The target is a phage tail assembly protein from Eubacteriales, possibly a single domain of it.

Target sequence: MYQEISLRLNDGSEQKFPFLATGTTAYRYKQVFHQDLMILLNKMENSEDDQTDMTVGDKLAFIMNAQAEKKDMNRLNVDAFLTWADQFDGAELFLHMQEFVTLYLGSRRTTSKPKKEAAQLKGK

Starting nanobody, numbered sequentially along the chain: QVQLVESGGGLVQPGGSLRLSCAASGFTGRNFVMGWFRQDPGKEREFVAALRWRDGSTAYADSVKGRFTISRDNAKNTLYLQMNNPKPEDTAVYYCARSFLGDFSDSERQYAYWGQGTQVTVSS

Structure prediction before any mutation:
């Protein structure tokens, strides 16, 4: 599942960044960050309080951006993530966390054909 | 695994009323938003109304304000849309949606889970 999302860079400009969620997204997340993405998302979704791991969205965005830009996946590591994330204000990626998670979760629904794929093309 | 099932769609006369239901299952937390979107064939999906599950607060699109009421039955995990005084322009497929976390939005990109939709037709 593919989407472009406008993000504000440190210089104040906005730029569209491509994001691609694939069947290997969670595997690559675990290879780079040594954490199970689905366990983390299930904990966040089923929590009774507002406690949220603020870095899950940022890390997921990094993996999906690298996939969309066809980067060498064997060269992805924590340092590459930090370098990539540093181009944004610390709050910018967090403000889009629900968008990143929604894109990933939508990629796991190949048979439902939800209308949201057509609406995502509207660019709002 | 979150599942949303809409019901209650059908034919209604202008000035009448109709109540849509959305049965939600597969979660234990309360930090999310549920809402209704609608779509005509070949058009973009349009926000109708949303309800934050944690505190019951609501938001409405201007086009339905005062005519439609969103509500819930917390014990049944069911969301409702009461459609009073429907107009021909309210004819659409109505979708129930749920966000991953509890931030209000009128953007479908913020909603991770979707039902299959229910048709509402307003006729003379």
């Amino acid at each position: 599942m593919y989407q472009e999302i406008s993000l504000r860079l440190n210089d104040g400009s906005e730029q569209k960044f491509p994001f691609l969620a694939t069947g290997t997204t969670a595997y690559r997340y675990k290879q780079v960050f040594h954490q199970d993405l689905m366990i983390l998302l299930n904990k966040m979704e089923n929590s009774e309080d507002d406690q949220t791991d603020m870095t899950v969205g940022d890390k997921l965005a990094f993996i999906m951006n690298a996939q969309a830009e066809k980067k060498d996946m064997n060269r992805l590591n924590v340092d590459a993530f930090l370098t990539w994330a540093d181009q944004f204000d610390g709050a910018e990626l967090f403000l889009h966390m629900q968008e990143f998670v929604t894109l990933y979760l939508g990629s796991r629904r190949t048979t439902s054909k939800p209308k949201k794929e057509a609406a995502q093309l509207k660019g709002k | 695994q979150v599942q949303l099932v809409e019901s209650g769609g059908g034919l209604v006369q202008p000035g009448g009323s109709l109540r849509l239901s959305c049965a939600a299952s597969g979660f234990t937390g309360r930090n999310f938003v549920m809402g209704w979107f609608r779509q005509d064939p070949g058009k973009e999906r349009e926000f109708v109304a949303a309800l934050r599950w944690r505190d019951g607060s609501t938001a409405y699109a201007d086009s339905v304000k005062g005519r439609f009421t969103i509500s819930r039955d917390n014990a049944k995990n069911t969301l409702y849309l009461q459609m009073n005084n429907p107009k021909p322009e309210d004819t659409a497929v109505y979708y129930c949606a749920r966000s991953f976390l509890g931030d209000f939005s009128d953007s479908e990109r913020q909603y991770a889970y979707w039902g299959q939709g229910t048709q509402v037709t307003v006729s003379s």

All structures and changes in binding described here come from computation, not experiment.

The first step makes R98E in the binder's CDR3, where the arginine lies against target E45 and forms a salt bridge with it. The mutation is expected to hurt, so the starting design remains the baseline. The variant cannot be placed reliably on the target, probably because an attraction to E45 has become a repulsion between like charges.

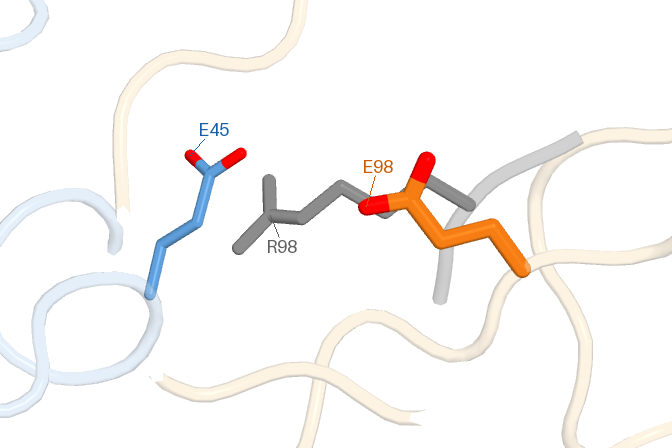
R98E near target E45, with the old side chain gray, the new one orange and target residues blue, as in every close-up. Only one of the repeated predictions is pictured each time, with dashes for its possible hydrogen bonds; the discussion ignores those that don't recur across predictions.

T28S/D103N/Y113V spans two binder loops. In CDR1, T28 hydrogen-bonds to target N46; in CDR3, D103 grazes target Q98, while Y113 hydrogen-bonds to target E45 and rests against E45 and L105. The result is a predicted loss, with no dependable binding arrangement. Valine lacks the tyrosine's reach and hydroxyl, though the other mutations may share responsibility.

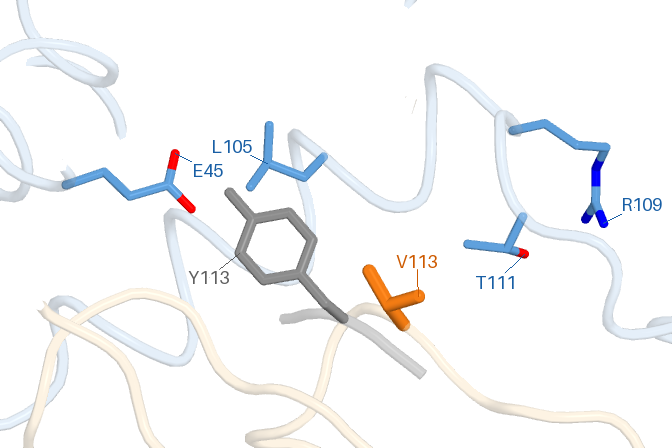
Y113V with target E45, L105, R109 and T111.

Y113N changes only that tyrosine, the binder's contact with target E45 and L105. This variant is predicted to bind worse, and its placement is uncertain. Asparagine can form hydrogen bonds, but it is probably too short to reach E45 in the same way and has no ring to cover L105.

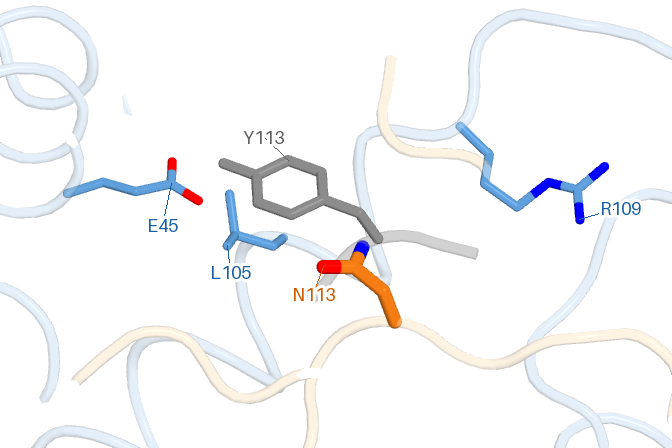
Y113N with target E45, L105 and R109.

F100L/L101V alters neighbors in CDR3. Binder F100 nestles among the helical target residues L41, M44, E45, V101 and L105, and binder L101 lies against target Q98, with a backbone hydrogen bond to it. Together the mutations are expected to hurt. No clear pose emerges; the smaller side chains may underfill this largely hydrophobic patch, but their effects cannot be separated here.

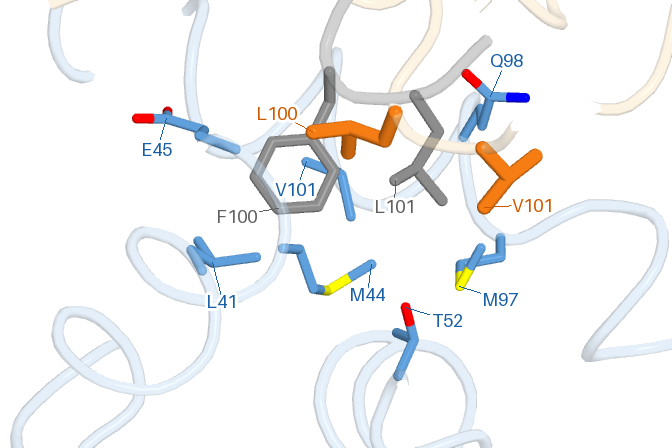
F100L/L101V with target L41, M44, E45, M97, Q98 and V101.

Next comes T28N/F100V/Y113Q, replacing the threonine bonded to target N46, the phenylalanine in the hydrophobic patch and the tyrosine at target E45. A predicted loss follows, again without a trustworthy pose. Removing both aromatic rings plausibly gives up much of the buried surface.

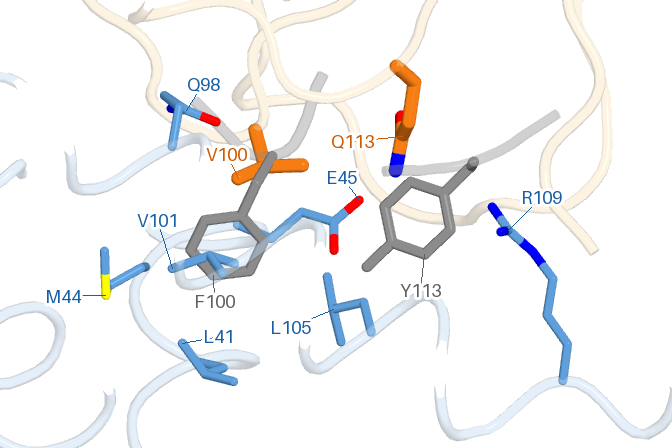
F100V/Y113Q with target L41, M44, E45, V101 and L105.

In F27L/L101W/Y113K, the binder's original phenylalanine only brushes target N46, the leucine meets target Q98, and the tyrosine contacts target E45 and L105. The combination is predicted to bind worse, and the starting design is still the baseline. The complex is too uncertain to interpret, although tryptophan may crowd position 101 and lysine's potential attraction to E45 is apparently no rescue.

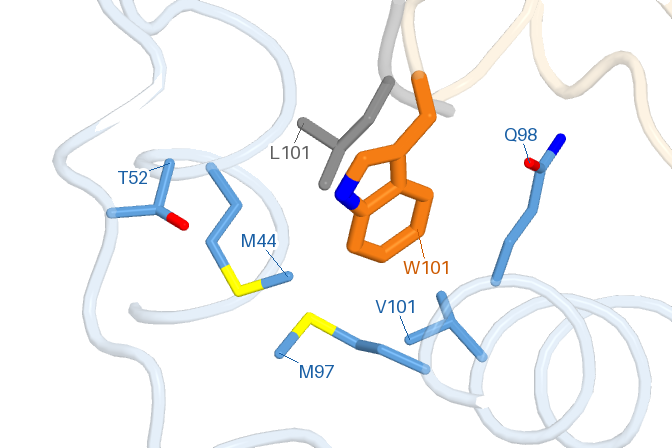
L101W with target M44, T52, M97, Q98 and V101.

N31W/Q110S replaces two polar binder residues: N31 in CDR1 hydrogen-bonds to target D50, and Q110 in CDR3 to target Q98. The pair is expected to help and becomes the baseline. The binder shifts, laying W31 against target D49 and D50, while the backbones of binder R30 and W31 bond to that of target S47. Binder R54 also meets D49, and the F100 backbone bonds to target Q98. S110 makes only glancing contact, binder R98 loses its packing against target E45, and binder R109 loses its salt bridge to target E99. A broad ring and backbone pairing along the target loop may outweigh these losses, though neither mutation is tested alone.

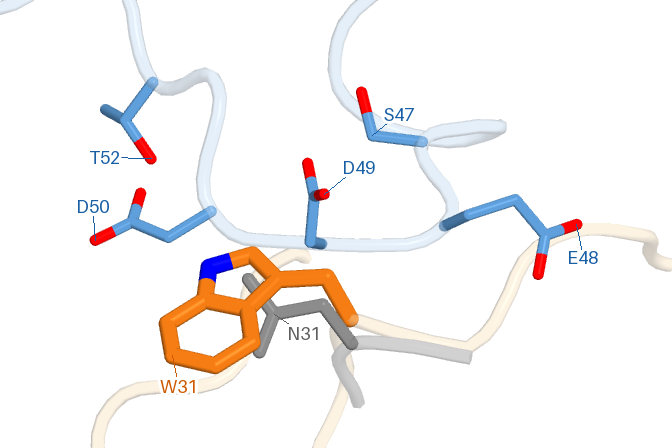
N31W with target S47, E48, D49, D50 and T52.

R30L/S107G/Y111H follows. Binder R30 pairs its backbone with target S47 and leans on E48, whereas S107 and Y111 in CDR3 merely skim target E99 and T102, respectively. The predicted loss is large, and no reliable pose remains. The old side chains' modest contacts do not explain so much damage; an altered CDR3 shape is one possibility.

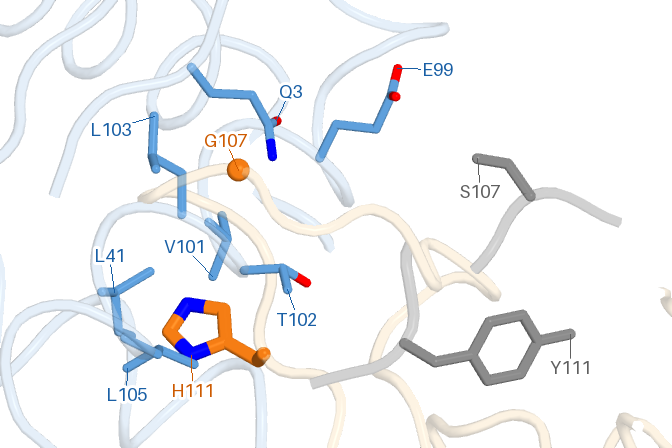
S107G/Y111H laid onto the baseline pose, with target Q3, E99, V101, T102 and L105.

S99T/D103Y/A112P lies wholly within CDR3. Binder S99 is at the edge of target Q98, D103 reaches Q98 through a backbone hydrogen bond, and A112 sits against target T102. This design is predicted to bind better, and all three mutations are carried forward. Y103 keeps the backbone bond, adds hydrogen bonds to target D50 and T52, and lies against D50, F94 and Q98. T99 now packs against Q98, and P112 covers target L105 as well as T102, although binder R30's contact with E48 and F100's backbone bond lapse. Tyrosine seems suited to this mixed polar and aromatic surface, and proline may stiffen the loop, but the credit belongs to the set.

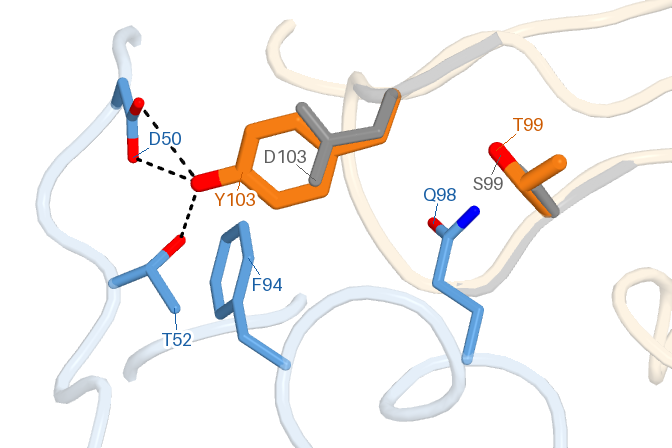
S99T/D103Y with target D50, T52, F94 and Q98.

W31N/F100I/R109H changes the binder tryptophan on the target's S47–D50 loop, the phenylalanine in the hydrophobic patch, and a CDR3 arginine that contacts target Q3, E4, E99 and T102. It is expected to hurt badly. N31 hydrogen-bonds to target D49 and D50 but lacks the backbone pairing with S47, I100 no longer reaches target L41 or M44, and H109 loses E4 and E99. Binder R54 and Y103 also lose hydrogen bonds. The smaller side chains probably loosen several parts of the interface at once.

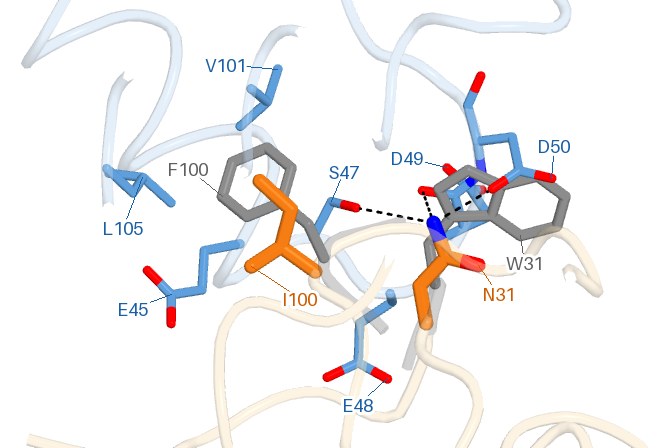
W31N/F100I with target E45, S47, D49, D50, V101 and L105.

R98E/Y113F alters two binder residues that share target E45, the arginine through a salt bridge and the tyrosine through a hydrogen bond and packing. The outcome is a large predicted loss, with the binder's position unresolved. E45 would face a like charge and lose its hydroxyl partner. Since R98E is unfavorable alone, the cost of removing the hydroxyl remains unknown.

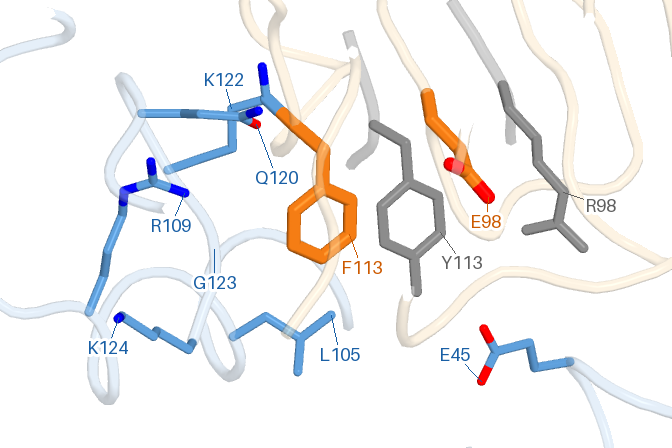
R98E/Y113F with target E45, L105 and R109.

L101V is tried alone, where the binder leucine touches target M44, M97 and Q98. It brings a predicted gain and enters the baseline. The valine keeps M44, Q98 and the backbone bond to Q98. Binder F100 picks up target M97 in place of L105 and regains its own backbone bond to Q98, while Y103 settles against target T52. The shorter side chain may let its neighbors fit more closely. The earlier loss with F100L/L101V could therefore reflect F100L or the different background.

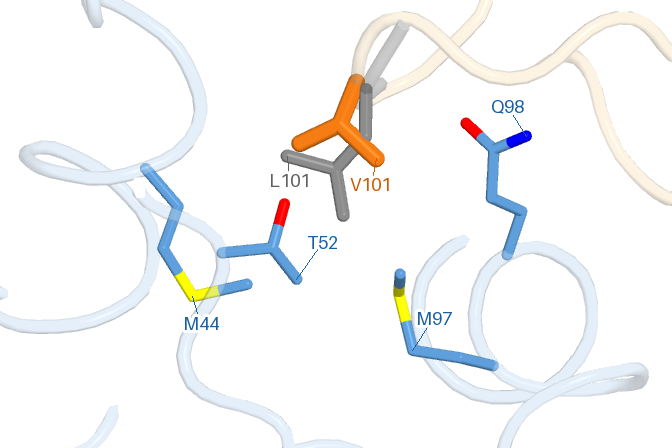
L101V with target M44, T52, M97 and Q98.

G29S adds a side chain in CDR1, where the glycine lightly touches target N46, S47 and E48. The variant is predicted to bind worse. Serine hydrogen-bonds to the backbone of target E45 and contacts N46, but binder T28 loses its backbone bond to N46, and R30 and W31 lose theirs to S47. Glycine probably permits a loop shape whose backbone pairing is worth more than the new bond.

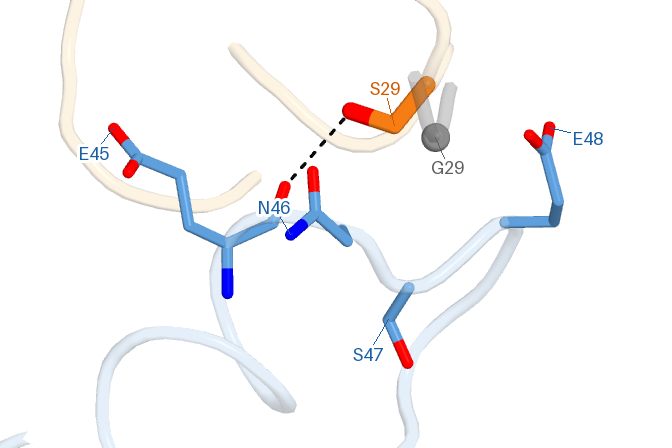
G29S with target E45, N46, S47 and E48.

R30K exchanges one positive side chain for another at a binder position that bonds to the target S47 backbone and lies against E48. Predicted binding is essentially unchanged, and the baseline keeps arginine. Lysine preserves the backbone bond but not the E48 contact, suggesting that the main chain matters more here.

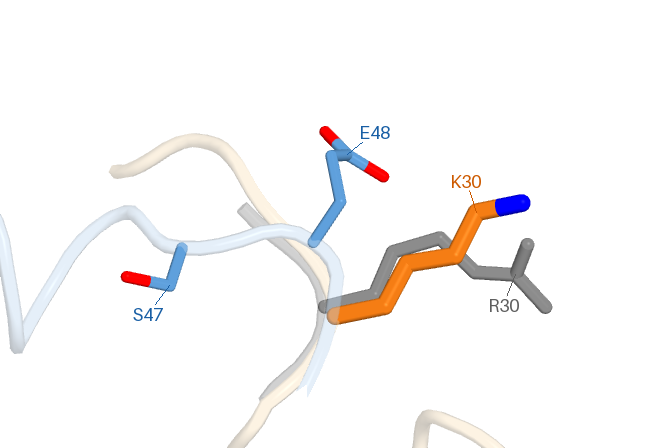
R30K with target S47 and E48.

V101L/S110E/Y113I replaces the binder valine beside target M44 and Q98, the serine near target Q98, E99 and T102, and the tyrosine bonded to target E45. The set is expected to hurt severely and yields no credible pose. It undoes a favorable mutation, brings a negative charge near E99 and removes the tyrosine, any of which could contribute.

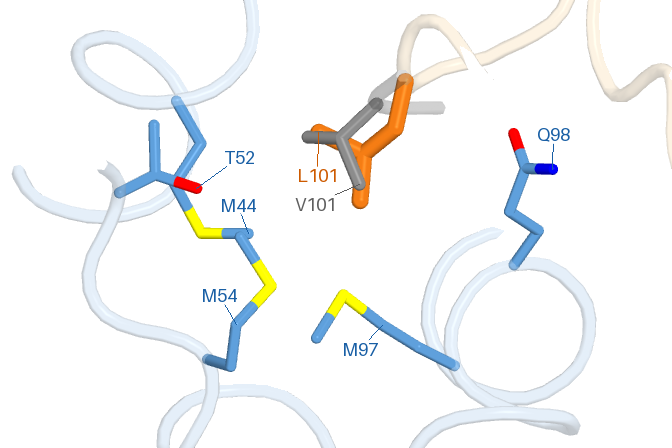
V101L with target M44, T52, M54, M97 and Q98.

F100Y adds a hydroxyl to the binder ring that sits among target L41, M44, E45, M97 and V101. The variant is predicted to bind far worse. Tyrosine keeps most of these contacts, trades M97 for L105 and even hydrogen-bonds to the backbone of L41. The contacts alone do not explain the loss, but burying a polar group in a snug hydrophobic site may cost more than that bond returns.

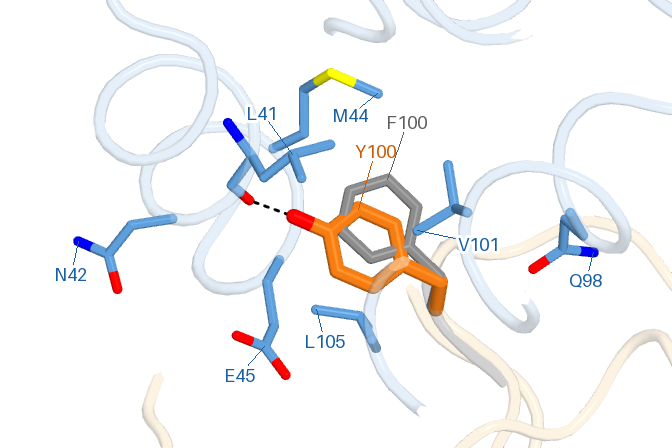
F100Y with target L41, M44, E45, Q98, V101 and L105.

R30H/Y103N changes the binder arginine beside target S47 and E48, and the tyrosine that hydrogen-bonds to target D50 and T52 and touches F94 and M97. This is a predicted loss, so the baseline stands. H30 keeps the backbone pairing and gains a hydrogen bond to E48, while N103 retains only its backbone bond to target Q98. The missing tyrosine contacts are the likelier cause, though the two mutations are not separated.

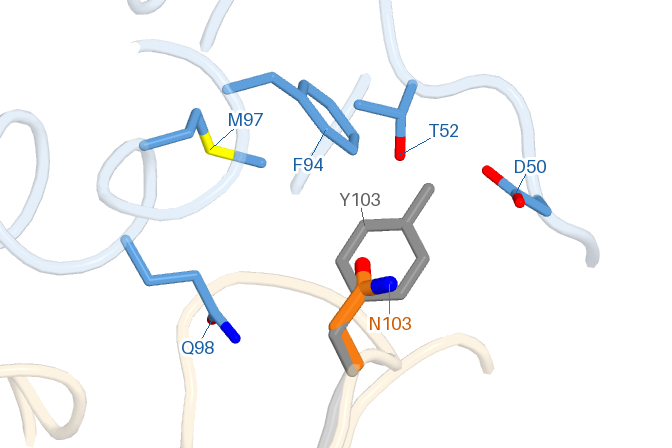
R30H/Y103N with target D50, T52, F94, M97 and Q98.

The best design overall carries N31W/S99T/L101V/D103Y/Q110S/A112P. It is predicted to bind far better than the starting nanobody, with a confidently modelled interface.

Final sequence: QVQLVESGGGLVQPGGSLRLSCAASGFTGRWFVMGWFRQDPGKEREFVAALRWRDGSTAYADSVKGRFTISRDNAKNTLYLQMNNPKPEDTAVYYCARTFVGYFSDSERSYPYWGQGTQVTVSS

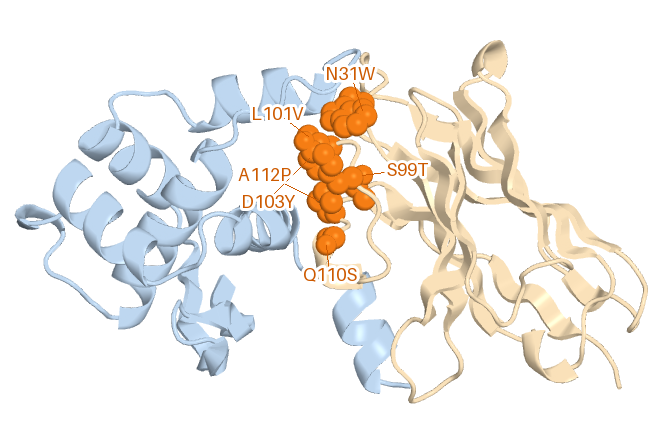
The final complex, with the target pale blue, the binder pale orange and side chains that differ from the start as orange spheres.

Against this target, the predictions favor a hydrophobic CDR3 core bordered by polar contacts. Binder position 100 does best with phenylalanine, set among target L41, M44, M97 and V101, and position 101 with a compact valine beside M44 and Q98. Target E45 is best served by binder R98 and Y113. Tyrosine at binder 103, bridging target D50 and T52 to F94 and M97, and proline at 112, against target T102 and L105, are favored as part of a set with T99. Binder R109 extends the interface to target Q3, E4 and E99.

In CDR1, the predictions favor backbone pairing with target N46 and S47, with threonine at binder 28, glycine at 29, arginine or lysine at 30, and tryptophan at 31, which arrives together with S110. They disfavor a negative charge at 98, a hydroxyl on the ring at 100 and a serine at 29, and every variant with a smaller side chain at 100 or without Y113 is predicted to bind worse. An added hydrogen bond appears to be a poor trade when it disturbs the hydrophobic core or the backbone pairing.